The binder covered a patch of the target, a DUF4286 domain-containing protein from Bacteroidales, where beta strands meet a helix and neighboring loops. The starting design, a 91-residue minibinder, lay against it mainly through its fourth strand and second helix. All structures and outcomes here were computed, and none was measured.

Target: MIVYNTTFHAHNDAVERFLEWLRAEYIPKATVDGRLSEPRLTLVLNAEESDGRNYSLQFRASDVDTLRAWYEEVGDDLVEEMAKRFGHQVAGFSTLLEEVDL

Starting design: DVERLMRIIREVVEEVRDSPEDRRRRHIDDGGFSVFIDAEKEDGVFRVKIRLRVGNIIFVVYAYVDANDPDEFEKFFRVLWQALKAALALI

Structure prediction before any mutation:
């Protein structure tokens, strides 16, 4: 299983609107076809944040090819919508992680 | 490394912003990372897509910035720097 992690920085003026948009639009649209599942949204605890907040949003996907197809068909449009709504107030950085059995 | 990467991104974005062309793409491959920037000017709005690859990490940013407002460019760079720094701290 692959974990798709996106770390967002949201300026203080946009945090509430951004979280509401994530819950109402981004997450439902990202998961509707089942290729991404198990959304997990967390606040990144950091002592030095002064102008905004950092959030980690994670999804699970079965493999890299599934995630790539999802990004090309769905994800790219969602990121563009985020940029249009929030402009310079929010940016994201994505990483791919592989689950290791416990 | 974050500072060097941000310097490269800033330089390319500023080059595209100052170009007379309506759309420009740049790709830079620098040993340890690659940067792809696709920028377009339309009706006073500057649309920027940045794709950054560092090893196995892929970072994609879209921004809509008022082409006539230099303060929005500086805010964009600050937010991008904060996002990149936060993401790298998690890995």

Each step made several swaps in the binder and was compared with the incumbent, the best design up to that point.

The first step swapped Leu84 to Phe and Leu90 to Ser in the second helix. Leu84 had rested on target Phe93, and Leu90 on target Thr7 and Val44. The variant ranked worse and could not be placed reliably. Crowding by the ring or loss of nonpolar contact at the serine may have been responsible.

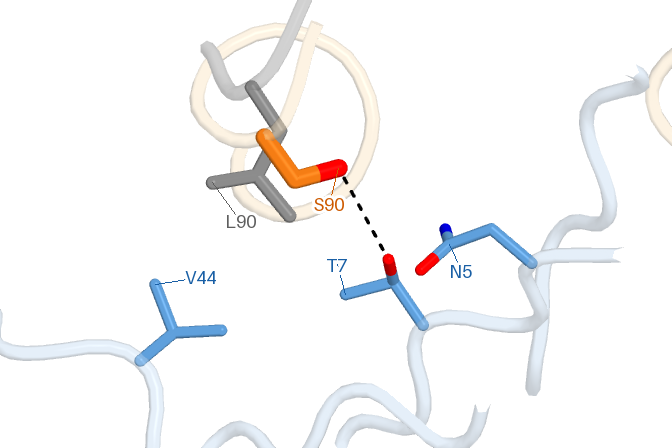
Leu90 to Ser near target Asn5, Thr7 and Val44, with the old side chain gray, the new one orange and target residues blue. Here and below, any dashes link polar atoms that lie close in one sampled model; the description keeps to bonds found in a majority of the models.

Next came Tyr62 to Arg and Ala83 to Met. From the fourth strand, Tyr62 had hydrogen-bonded to target Asp76 and touched target Val79 and Glu80, while Ala83 sat on target Ala91. The pair was predicted to be harmful, leaving the binding mode uncertain. Methionine may have been too long for a space that held alanine.

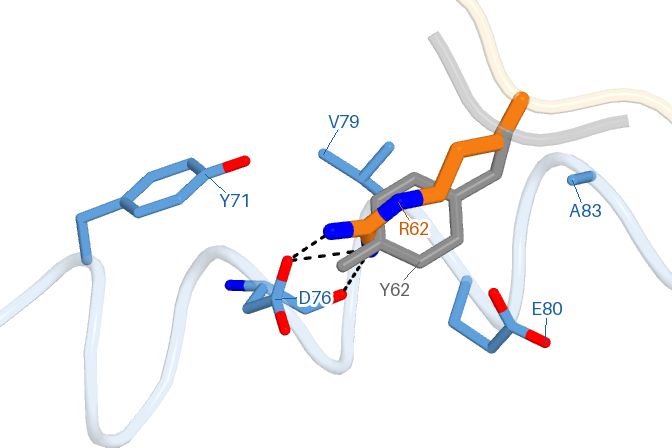
Tyr62 to Arg beside target Asp76, Val79 and Glu80.

Tyr62 to Pro, Glu72 to Asp, Leu84 to Asn and Leu90 to Trp altered side chains that had touched target Asp76, His88, Phe93 and Thr7, respectively. This design ranked far worse, with no dependable placement. Proline lacks a backbone NH and suits strands poorly, making it one suspect among several.

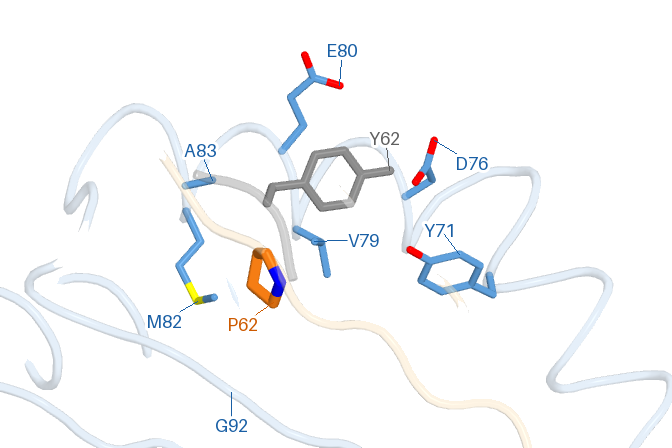
Tyr62 to Pro near target Tyr71, Asp76, Val79 and Glu80.

Another step paired Tyr62 to Arg with Lys75 to Glu. The tyrosine had lain along the target helix, and the lysine against target His88. The result ranked better and became the incumbent. Arg62 formed salt bridges with target Asp76 and Glu80, and Glu75 hydrogen-bonded to target His11 and His88, despite nearby target Asp51. Binder Arg78 gained a salt bridge to that aspartate, while binder Lys49 lost its bridge to target Asp76. Both new side chains appeared to complement their surroundings, which cast suspicion on methionine in the earlier Arg62 variant.

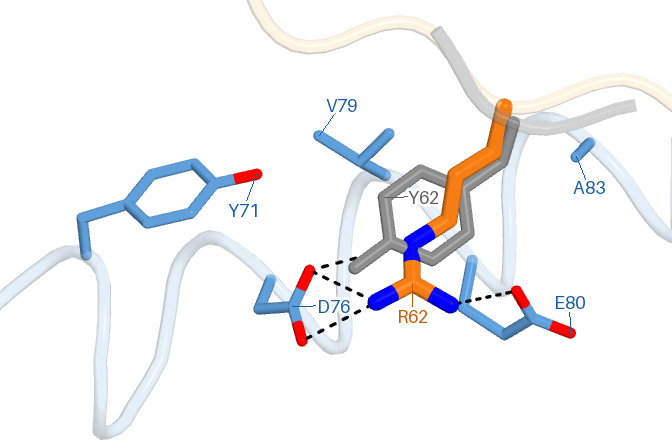
Tyr62 to Arg with target Asp76, Val79 and Glu80.

Tyr64 to Leu, Ala83 to Val and Leu90 to Tyr followed. Tyr64 had hydrogen-bonded to target Glu80, Ala83 had touched target His9, Ala91 and Phe93, and Leu90 had met target Thr7. Together they were predicted to be harmful. Leu64 stayed on target Ala83 and Lys84 without the Glu80 bond, Val83 traded target His9 for Gly92, and Tyr90 only grazed the surface. Weaker helix packing may have contributed, as binder Ala86 also left target Asn54.

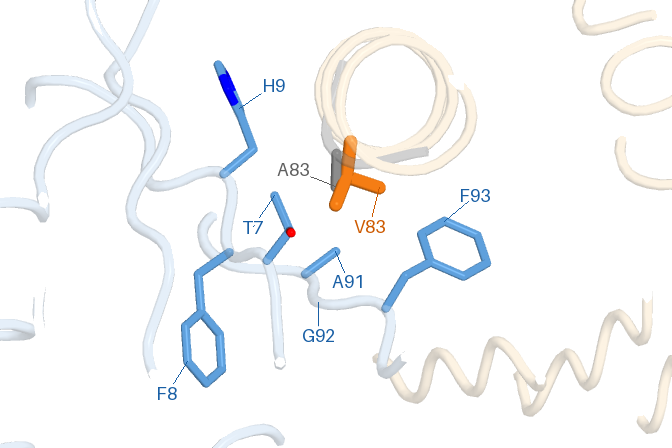
Ala83 to Val beside target His9, Ala91, Gly92 and Phe93.

The next step combined Arg62 to Tyr, Glu75 to Gln, Leu80 to Gln and Lys85 to Ala. Arg62 and Glu75 had held their new polar contacts, Leu80 had leaned on target Phe93, and Lys85 had brushed target Glu48. It ranked far worse, and its position on the target was unresolved. Losing the arginine's salt bridges while making a nonpolar contact polar was a plausible cause.

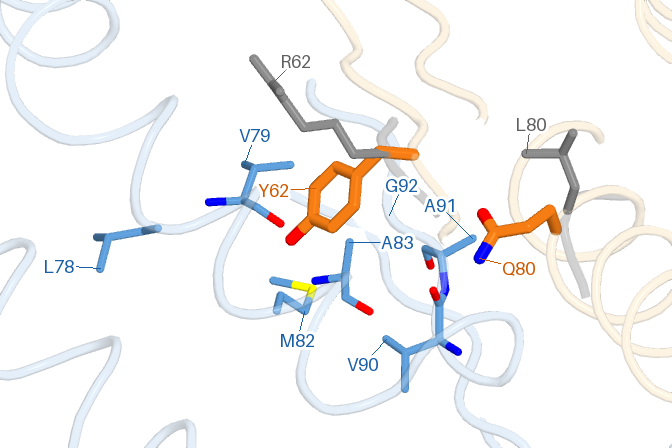
Arg62 to Tyr and Leu80 to Gln, laid onto the earlier design's pose, near target Val79, Met82, Ala91 and Gly92.

Arg53 to Tyr, Asn56 to Arg, Phe59 to Tyr and Ala87 to Lys came together. Arg53 had no lasting partner, Asn56 had skimmed target Leu96, Phe59 had covered target Phe93 through Thr95, and Ala87 had touched target Thr7. The set was predicted to be very harmful and yielded no trustworthy complex. A long, charged lysine may have fitted poorly where alanine had faced the sheet.

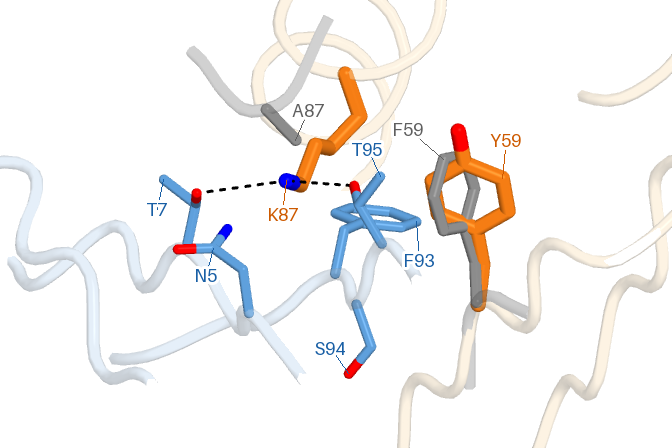
Ala87 to Lys and Phe59 to Tyr near target Thr7, Phe93 and Thr95.

Ile37 to Val, at a position without steady target contact, accompanied Ala83 to Val, where alanine had touched target His9, Ala91 and Phe93. The design ranked worse. Val83 kept those partners and added target Gly92, while neighboring contacts shifted in both directions. The contacts gave no clear explanation.

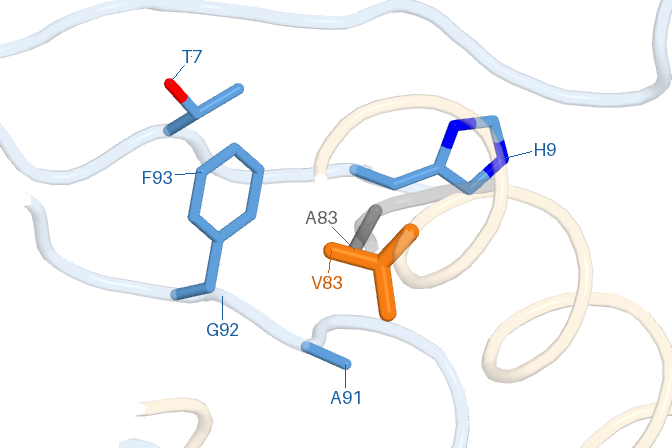
Ala83 to Val against target His9, Ala91, Gly92 and Phe93.

Gly32 to Arg, Val60 to Asp and Ala86 to Leu were then tried. Gly32 had no steady partner, Val60 had rested on target Tyr71, and Ala86 on target Asn54. This variant ranked far better and took over as incumbent. Asp60 hydrogen-bonded to target Tyr71 despite the like charge of target Asp76, Leu86 reached target Phe93 as well as Asn54, and Arg32 remained unengaged. The new bond and fuller packing probably helped, though their shares could not be separated.

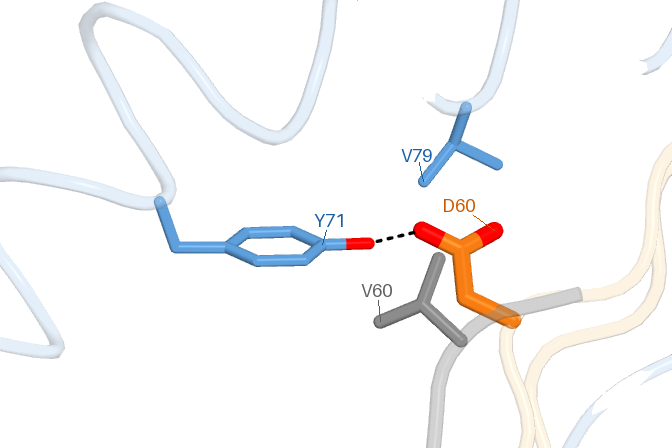
Val60 to Asp beside target Tyr71 and Val79.

Ile58 to Asp was coupled with Ala83 to Val. Ile58 had shared a backbone hydrogen bond with target Ser94, and Ala83 had touched target Ala91. The swaps were predicted to be harmless but no help, so the incumbent stayed. Asp58 kept the backbone bond, and Val83 added target Gly92 and Phe93, perhaps offset by losses such as binder Lys85's salt bridge to target Glu48.

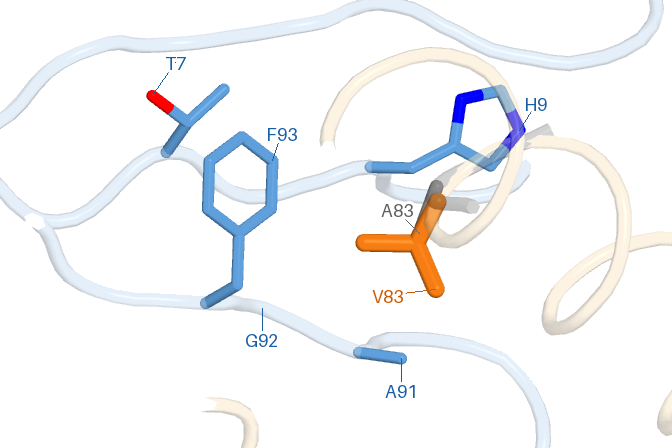
Ala83 to Val near target Ala91, Gly92 and Phe93.

Then came Asn56 to Gln, Ile57 to Ala and Leu86 to Phe. Asn56 had lightly touched target Ser94 through Leu96, while Ile57 and Leu86 had both pressed on target Phe93. The combination ranked far worse. Gln56 lost contact, Ala57 no longer reached target Phe93, and Phe86 kept it but exchanged target Asn54 for Thr7 and Val44. Thinner cover from the strand and a bulkier helix residue may both have hurt.

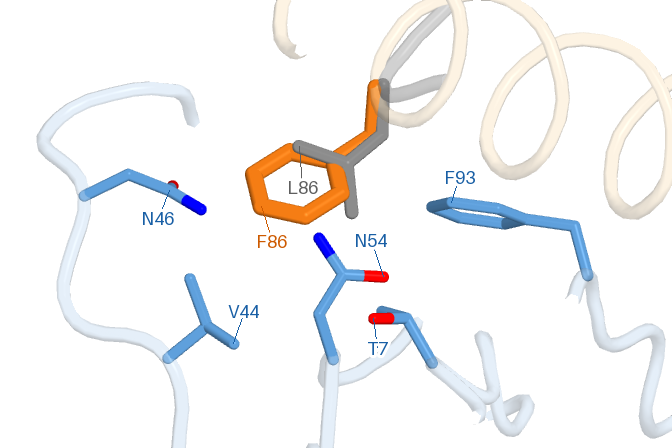
Leu86 to Phe among target Thr7, Val44, Asn54 and Phe93.

Ile57 to Val and Ile58 to Asp changed the residues contacting target Phe93 and Ser94, respectively. The ranking was essentially unchanged, and the incumbent stood. Both contacts survived, suggesting that valine was large enough and that the neighboring position worked mainly through its backbone.

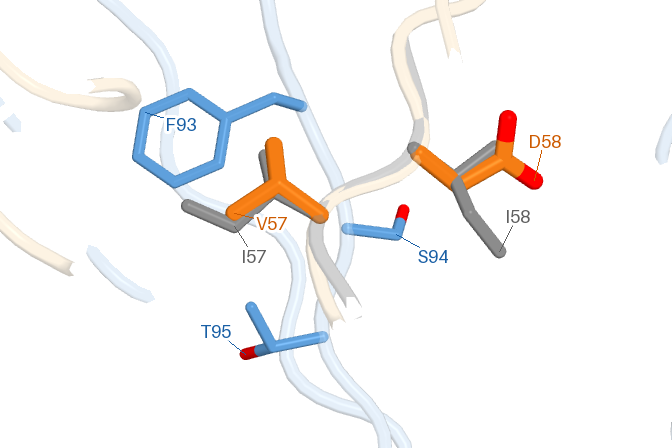
Ile57 to Val and Ile58 to Asp along target Phe93, Ser94 and Thr95.

Ile58 to Leu, Val65 to Ala and Glu75 to Arg followed. Ile58 had bonded to the backbone of target Ser94, Val65 had grazed target His88, and Glu75 had hydrogen-bonded to target His11, His88 and Gln89. The step was predicted to be very harmful. Leu58 kept its bond and Ala65 lost touch. Arg75 gained a salt bridge to target Asp13 but gave up the glutamate's hydrogen bonds, which apparently mattered more.

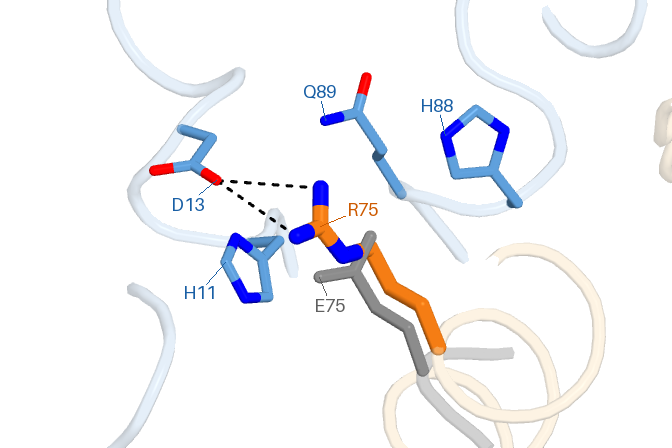
Glu75 to Arg near target His11, Asp13, His88 and Gln89.

Arg62 to Gln, Ala63 to Asn and Tyr64 to Phe altered consecutive strand positions. Arg62 had bridged target Asp76 and Glu80, Ala63 had lain loosely near target Gly87, and Tyr64 had hydrogen-bonded to target Glu80. The variant ranked far worse and had no convincing pose. Removing both the charge and the hydroxyl probably left the acidic helix poorly matched.

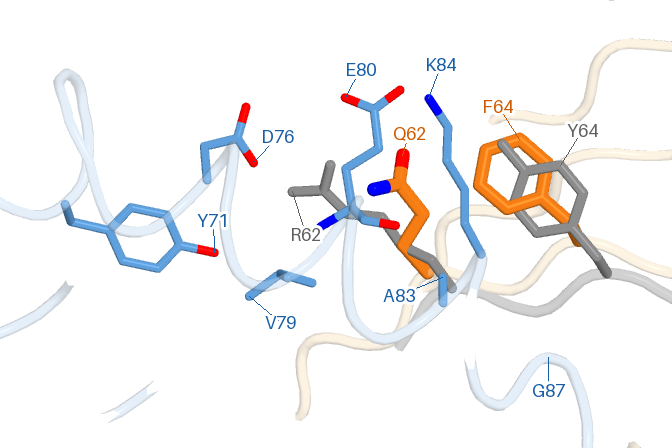
Tyr64 to Phe and Arg62 to Gln facing target Asp76, Glu80 and Lys84.

In the helix, Glu72 to Gln, Glu75 to Asn and Leu90 to Met were combined. Both glutamates had contacted target His88, and Leu90 now lay on target Phe93. Predictions marked the set as harmful. Gln72 and Met90 kept their partners, but Asn75 only brushed target His11 and His88, and was likely too short to hydrogen-bond there.

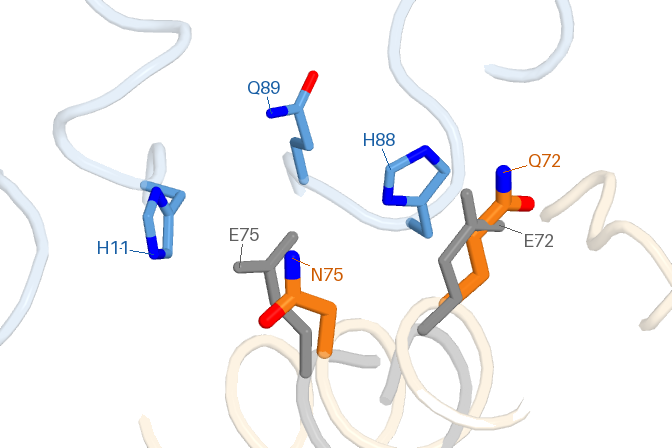
Glu75 to Asn and Glu72 to Gln near target His11, His88 and Gln89.

Phe59 to Asp, Val61 to Thr and Glu75 to Gln replaced residues touching target Phe93, Ala91 and the histidines, respectively. They were predicted to be harmless overall, and were not kept. Asp59 hydrogen-bonded to target Tyr4, Tyr71 and Ser94, while binder Asp60 lost its bond to target Tyr71. Thr61 bonded to the backbone of target Gly92. Gln75 preserved the glutamate's hydrogen bonds, suggesting that reach and bonding mattered more there than charge.

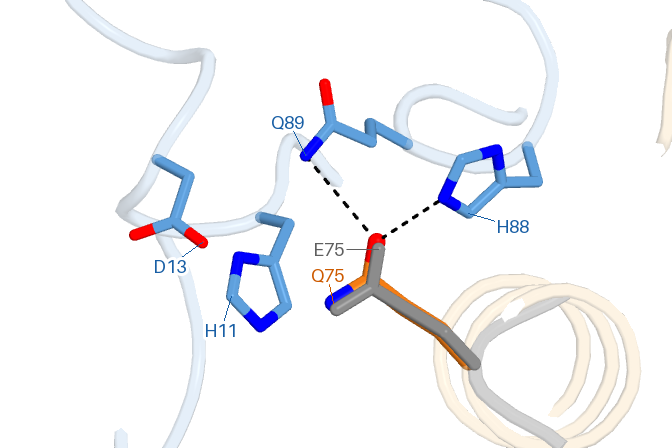
Glu75 to Gln with target His11, Asp13, His88 and Gln89.

Phe59 to Met, Tyr64 to Leu, Ala83 to Val and Leu90 to His came next. Phe59 and Leu90 had touched target Phe93, Tyr64 had bonded to target Glu80, and Ala83 had sat on target Ala91. The design ranked better and became the incumbent. Met59 and His90 stayed on target Phe93, Val83 added target Gly92, and Leu64 kept its packing and a backbone bond to target His88. Binder Arg47 gained a salt bridge to target Glu80, perhaps replacing the lost hydroxyl. Since Leu64, Val83 and that bridge had also appeared in a worse variant, their value seemed to depend on context.

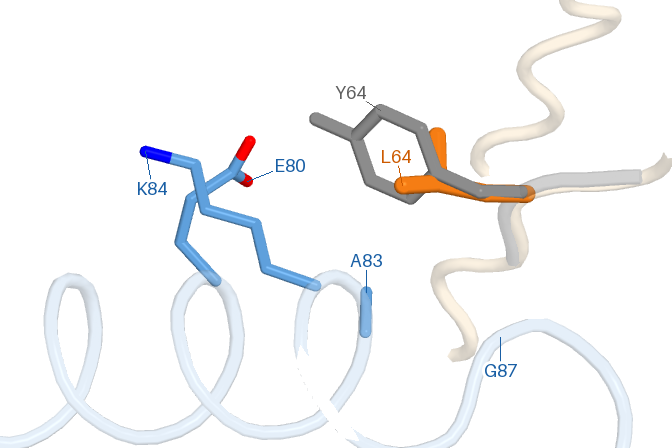
Tyr64 to Leu beside target Glu80, Ala83 and Lys84.

Arg62 to Ile, Ala63 to His, Glu72 to Ser and Glu75 to Ala changed the arginine bridging target Asp76 and Glu80, along with residues contacting target His88. This ranked far worse, with no reliable arrangement on the target. Removing both polar anchors was the likely reason, though His63 may also have crowded the loop.

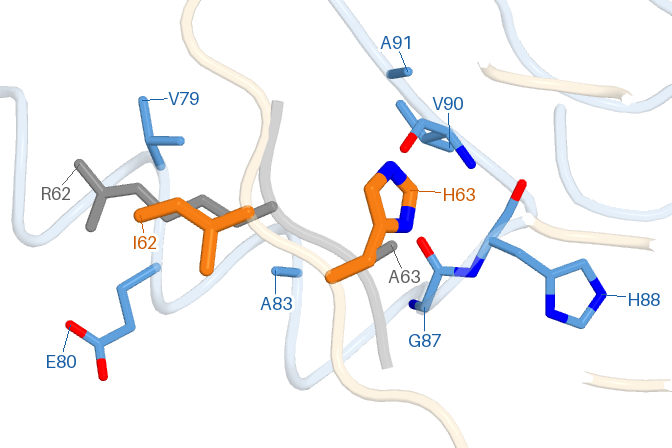
Arg62 to Ile and Ala63 to His near target Val79, Glu80, Gly87 and His88.

The best design overall ranked far better than the start. It carried Arg32, Met59, Asp60, Arg62, Leu64, Glu75, Val83, Leu86 and His90.

Final design: DVERLMRIIREVVEEVRDSPEDRRRRHIDDGRFSVFIDAEKEDGVFRVKIRLRVGNIIMDVRALVDANDPDEFEEFFRVLWQVLKLALAHI

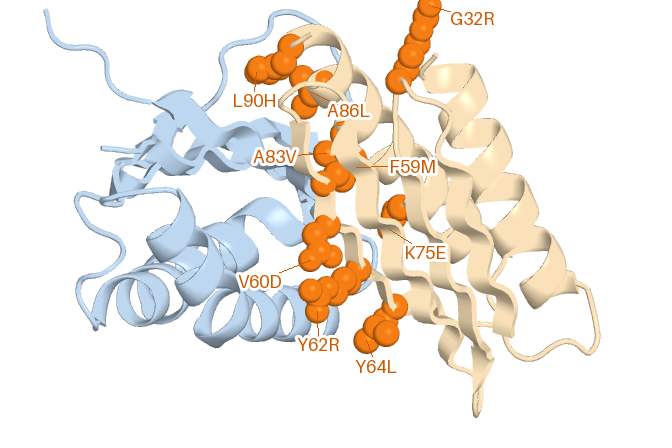
The final complex, with the target pale blue, the binder pale orange and side chains that differ from the start as orange spheres.

The predictions favored a binder strand with backbone bonds from positions 58 and 64 to target Ser94 and His88. Along it, they favored arginine at 62 facing target Asp76 and Glu80, and a hydrogen-bond acceptor for target Tyr71, supplied by binder Asp60. At binder position 75, glutamate or glutamine suited target His11, His88 and Gln89. Target Phe93 was best served by moderately sized nonpolar side chains at binder positions 57 and 86, with a compact alanine or valine at 83 over target Ala91.

Within the limits of combined swaps, the predictions argued against proline in the strand, removing binder Arg62, short or positive side chains at binder position 75, and long ones at binder positions 83 and 87.